# Nanobody substitutions against a Syntrophomonadaceae nucleic acid-binding protein

The starting design is a 116-residue nanobody (VHH) set against strands and loops of a nucleic acid-binding protein from Syntrophomonadaceae, possibly a single domain of it. All structures and binding outcomes here are computed, and none comes from an assay.

Target sequence: MFNYNEFYWQKINKNELFMQYCSPCKCFVFYPRERCPHCLKSTLEWKKMSGKGRIYSYTTVHVSSLPDFDNKTPYIYAIVELDEGPRMPTNIYNCSPETVSVDMPVKLDFIERNDKKLPIFVPFFELEK

Starting nanobody: QVQLVESGGGLVRTGGSLRLSCAASGSSVFIGAAKWYRQAPGLQREWIATIRATGSPSYASSVEGRFTGSRENEETVYLYLNNLEPEDTAVYYCEVYDLNDGEYYWGQGTQVTVSS

Numbering is sequential along each chain, with no antibody scheme applied. The nanobody's CDR1 places F30 on target K26 and A33 on target D83, while its K35 forms a salt bridge with target E126. In CDR2, R52 pairs with the target's E81 and D103. From CDR3, Y97, L99 and Y104 rest on a surface that includes target F28, S50, K52, D83 and E84. The framework also takes part, with Y37 and W47 against target E126.

Substitutions are always in the nanobody. Each mutant is built on and compared with the current lead, initially the starting design.

## 1. A33K

A33K, in CDR1, weakens predicted binding. The alanine packs on target D83 and shares a backbone hydrogen bond with it. Lysine could in principle pair with that acid, but the mutant has no reliable pose, which suggests that a long side chain fits poorly here.

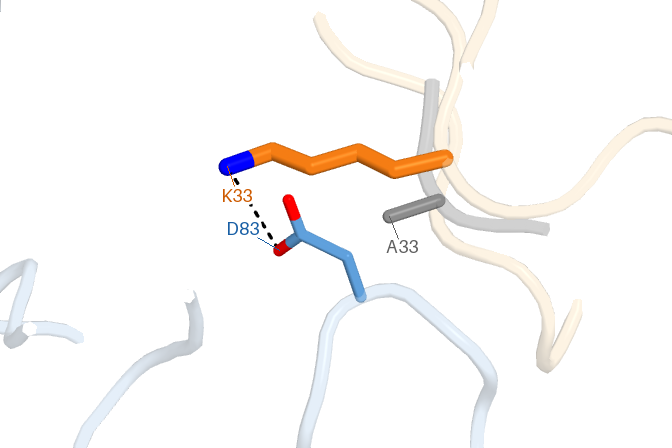
A33K beside target D83, with the old side chain in gray, the new one in orange and target residues in blue. In every panel, a dashed line is a polar contact in that particular model; some don't hold up in repeat predictions, and the text doesn't count them.

## 2. A33T

With A33T, predicted binding is weaker than for the starting design. Threonine adds a hydroxyl and a branch close to the backbone, where alanine lies against target D83. The model cannot place this mutant with confidence, and even modest extra bulk may be unwelcome.

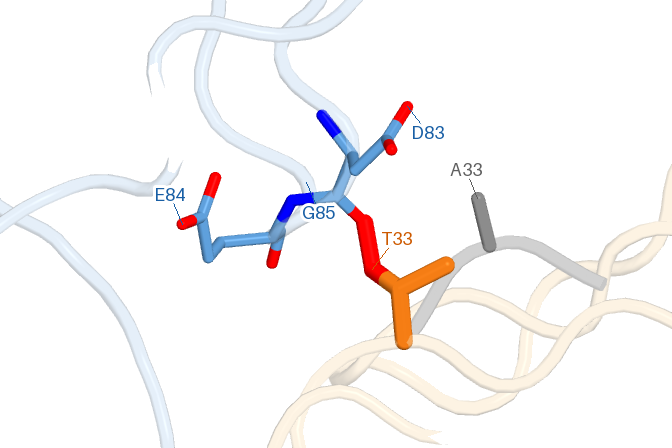
A33T with target D83, E84 and G85.

## 3. A33Q

Predicted binding also falls with A33Q. Glutamine is neutral and flexible, yet no dependable pose emerges to replace alanine's fit on target D83. Since charged and uncharged replacements both fare poorly, size is a likelier cause than charge.

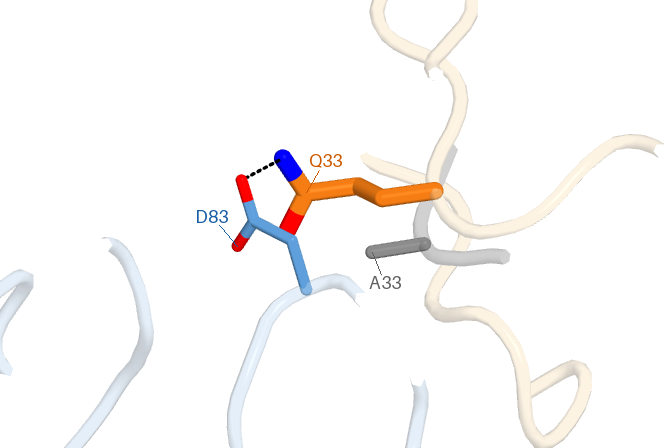
A33Q next to target D83.

## 4. L99I

L99I, in CDR3, makes predicted binding much stronger and becomes the current lead. Leucine packs on target F28 and E84, and isoleucine keeps both while also reaching target Y21. The two side chains are equally large and similarly hydrophobic, so the gain probably comes from shape: branching nearer the backbone seems to suit this aromatic patch.

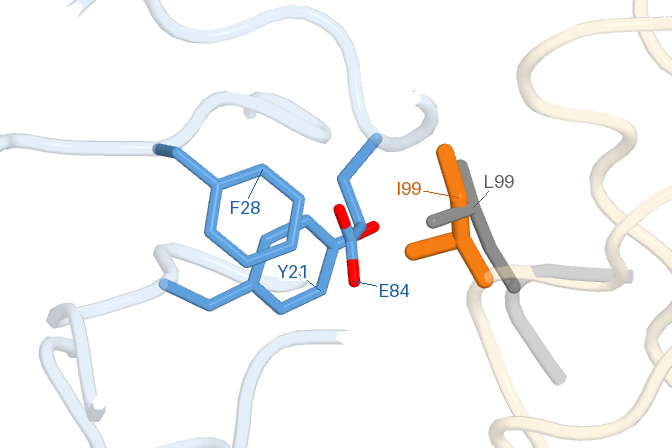
L99I among target Y21, F28 and E84.

## 5. R52D

Predicted binding is far weaker with R52D in CDR2. The arginine forms salt bridges with target E81 and D103, despite lying near the like charge of target R54. With aspartate the pose becomes uncertain. A short acid cannot make those bridges and would probably be repelled by arginine's former partners.

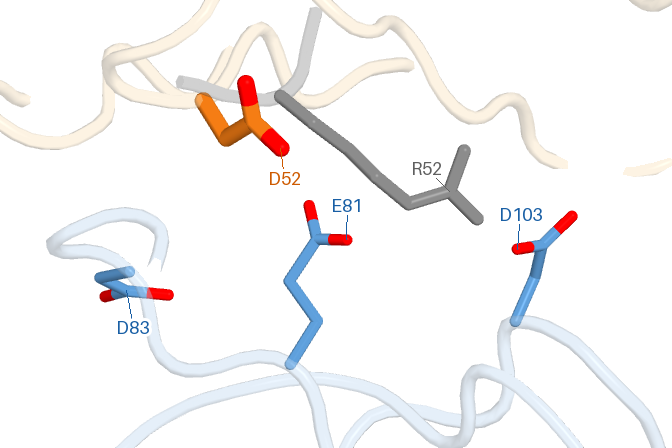
R52D with target E81, D83 and D103.

## 6. Y104K

Y104K, in CDR3, sharply weakens predicted binding. The tyrosine packs on target K52 and hydrogen-bonds to target D83. No trustworthy pose is found for the lysine mutant, so any explanation is tentative, but a new positive charge beside target K52 may be unfavorable.

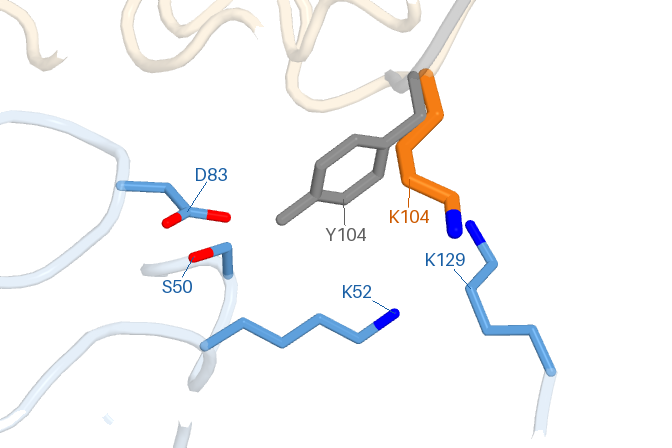
Y104K laid onto the earlier design's pose, with target S50, K52, D83 and K129.

## 7. F30N

F30N, in CDR1, leaves predicted binding about the same. Phenylalanine's packing on target K26 gives way to a hydrogen bond from asparagine to target Y21, and nanobody Y37 gains packing on target E126. These changes may offset one another, and the ring appears dispensable. The current lead keeps F30.

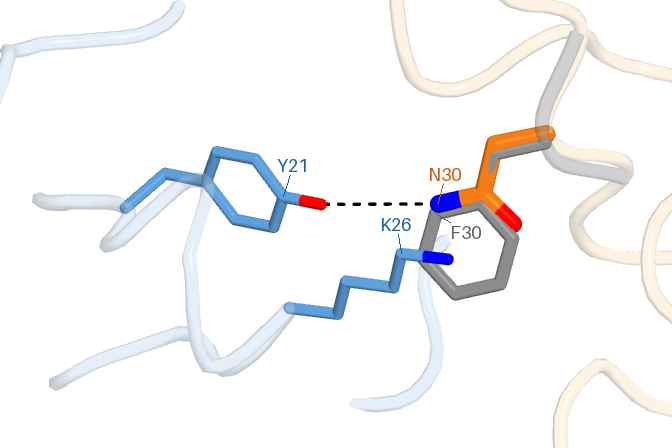
F30N with target Y21 and K26.

## 8. A33S

A33S gives weaker predicted binding than the current lead. Serine preserves both the backbone hydrogen bond and the packing with target D83, so the contacts do not explain the decline. Taken with lysine, threonine and glutamine, it suggests that this position prefers a small, nonpolar side chain.

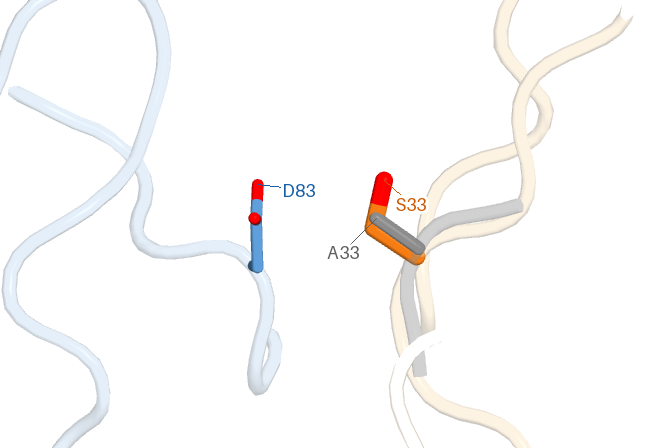
A33S against target D83.

## 9. F30W

Predicted binding weakens with F30W. Tryptophan retains the packing on target K26 and extends to target Y21, while nanobody Y37 gains packing on target E126. The added contacts bring no benefit. The double ring may be awkward to accommodate, though the contacts themselves show no cause.

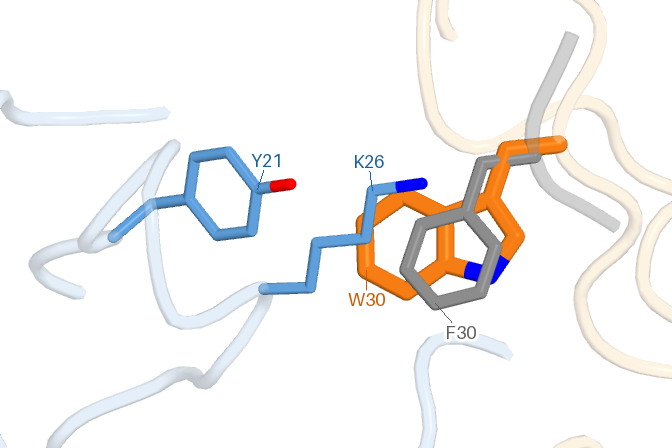
F30W alongside target Y21 and K26.

## 10. Y97K

Y97K, in CDR3, is predicted to bind more weakly. Tyrosine packs on target S50 and E84 and hydrogen-bonds to the latter. Lysine instead forms a salt bridge with E84 and a hydrogen bond to the backbone of target K48.

The pose shifts as well. Nanobody F30 and R52 find new packing, but A33 loses its backbone bond to target D83, Y37 its hydrogen bond to target E126, and W47 its packing on target R54. The new charge pair apparently cannot make up for the missing tyrosine and these wider losses.

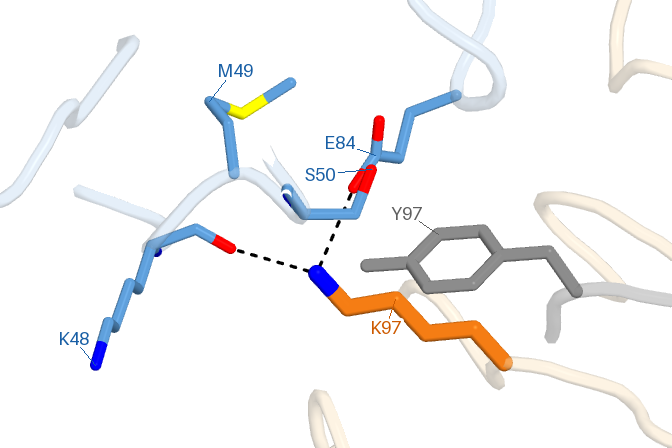
Y97K with target K48, M49, S50 and E84.

## 11. F30Y

F30Y makes no appreciable difference to predicted binding. Tyrosine packs on target K26 just as phenylalanine does, and its hydroxyl finds no partner on the target. A single ring seems to serve equally well either way, and the current lead stays as it is.

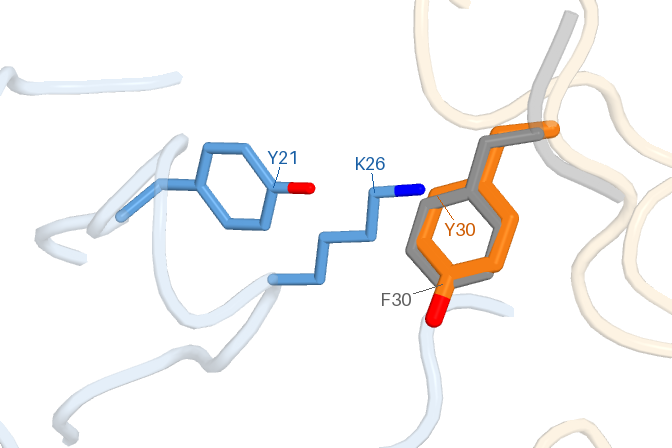
F30Y near target Y21 and K26.

## 12. Y97F

Y97F results in weaker predicted binding. Phenylalanine still packs on target S50 and E84 and also touches target D83, but it lacks the hydroxyl that bonds to E84. Read together with Y97K, this suggests that the position needs both a ring and a polar tip.

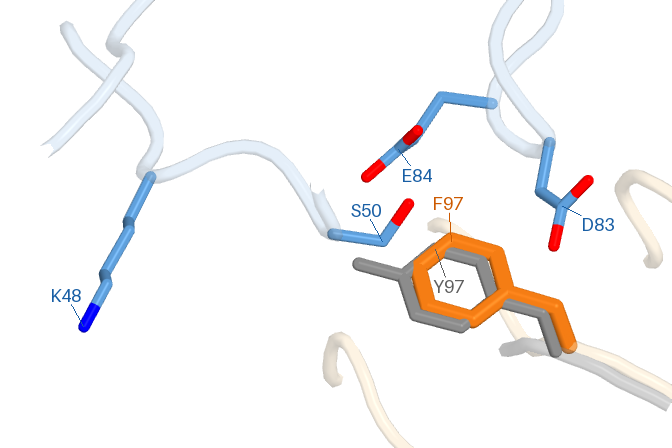
Y97F with target K48, S50, D83 and E84.

## 13. Y104D

With Y104D, predicted binding is stronger, and L99I/Y104D becomes the current lead. Tyrosine's contacts with target K52 and D83 disappear, and aspartate makes no lasting contact of its own.

The nanobody settles differently. Its F30 moves from target K26 to Y21, and its W47 gains a backbone hydrogen bond with target L127. Nanobody A33 loses its backbone bond to target D83, while K35 gives up a salt bridge with that acid and ends up near target K52. These contacts do not readily explain the gain. Given the result with lysine, a negative charge may suit the neighborhood of target K52, or may favor the new pose indirectly.

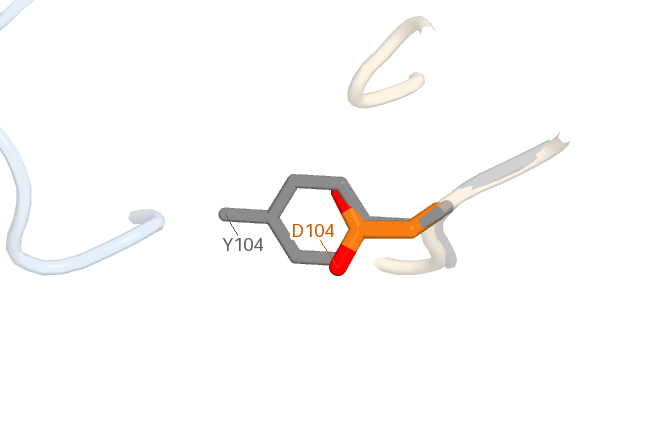
Y104D with the old binder laid onto the new pose, where no target residue is close enough to be drawn.

## 14. G32N

G32N, in CDR1, causes a large drop in predicted binding. Glycine only grazes target D83 and E84, and asparagine is similarly marginal against target F28 and E84. The pose moves, however, costing nanobody Y37 its hydrogen bond to target E126 and W47 its contacts with target L127 and E128. Glycine may permit a loop shape or close approach that asparagine disturbs.

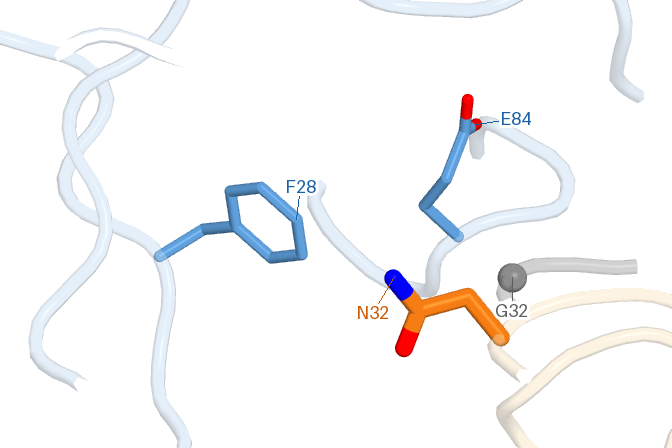
G32N with target F28 and E84.

## 15. I99K

Predicted binding is much weaker with I99K. In the current lead, isoleucine packs on target F28, K47 and E84, whereas the lysine mutant cannot be positioned reliably. Although E84 offers a possible partner, a charged side chain probably sits badly against the F28 ring and next to target K47.

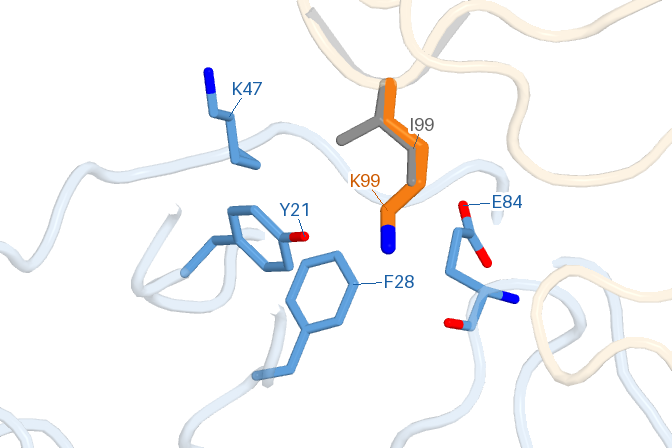
I99K laid onto the earlier design's pose, with target Y21, F28, K47 and E84.

## 16. T54V

T54V, in CDR2, greatly strengthens predicted binding, making L99I/Y104D/T54V the current lead. Threonine packs on target G85. Valine, which has a methyl in place of the hydroxyl, packs on target F28 and makes a backbone hydrogen bond with target E84.

In the shifted pose, nanobody K35 leaves target K52 and regains its salt bridge with D83. Nanobody R52 pairs with target E81 and bonds to the backbone of target L82, while W47 loses contacts with target E126 and L127. A nonpolar side chain on F28 plausibly helps seat CDR2 along the target's acidic stretch.

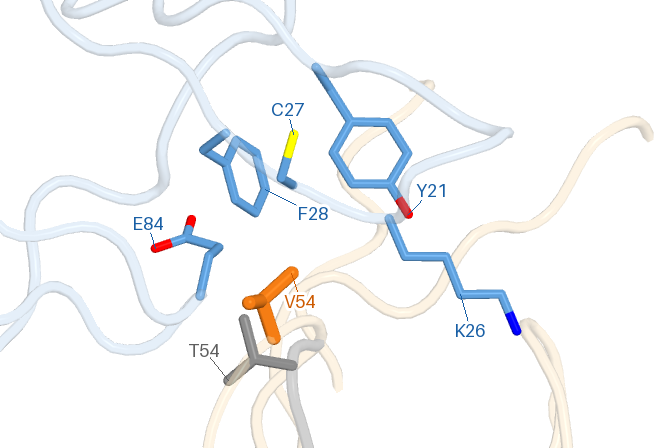
T54V with the old binder laid onto the new pose, showing target Y21, K26, C27, F28 and E84.

## 17. T50Y

T50Y, also in CDR2, leaves predicted binding far weaker. Both threonine and tyrosine merely brush target D83, and the losses appear elsewhere. Nanobody R52 no longer bonds to the backbone of target L82 and D83, and nanobody Q44 comes off target L127. The large ring may disturb its neighbors without adding a useful contact.

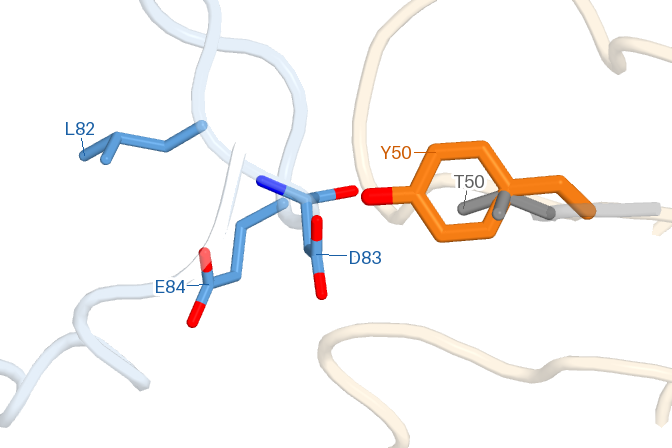
T50Y near target L82, D83 and E84.

## 18. I99Y

I99Y weakens predicted binding considerably. Tyrosine keeps isoleucine's packing on target F28 and K47 and adds target E84, but the adjacent nanobody residue N100 loses its hydrogen bond to K47. The ring may be too bulky for the loop to sit as before. Of the side chains tried here, compact, branched isoleucine appears to fit best.

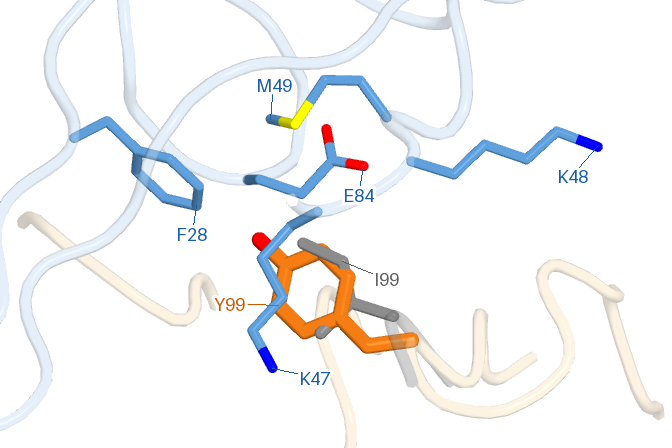
I99Y with target F28, K47, K48, M49 and E84.

## The final design

The best design overall is T54V/L99I/Y104D. Its predicted binding is much stronger than that of the starting design, and its interface is modelled with confidence.

Final nanobody: QVQLVESGGGLVRTGGSLRLSCAASGSSVFIGAAKWYRQAPGLQREWIATIRAVGSPSYASSVEGRFTGSRENEETVYLYLNNLEPEDTAVYYCEVYDINDGEDYWGQGTQVTVSS

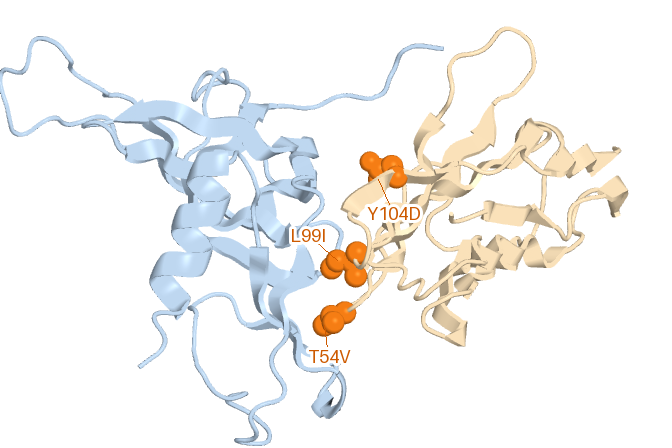
The whole final complex, with the target in pale blue, the binder in pale orange and the side chains that differ from the start as orange spheres.

## What this target wants from a binder

The predictions favor compact, branched hydrophobic side chains on target F28, supplied by nanobody V54 and I99. Lysine and tyrosine are both strongly disfavored at 99.

The target's stretch from E81 to G85 calls for positive charge and close backbone contact. Nanobody R52 pairs with target E81 and K35 with target D83, while A53 and V54 form backbone bonds with target E84. Tyrosine is preferred at nanobody position 97, where it packs on target K48, M49, S50 and E84 and bonds to the K48 backbone. Nanobody N100 and Y37 add hydrogen bonds to target K47 and E126, respectively, though neither was varied.

Small residues are favored at nanobody G32, A33 and T50, where every larger replacement tried weakens predicted binding. Position 30 accepts phenylalanine, tyrosine or asparagine but does less well with tryptophan. At 104, aspartate is preferred despite making no steady contact. The predictions argue against an acid at 52, and against adding lysine simply because a target acid is nearby, as at 33, 97, 99 and 104.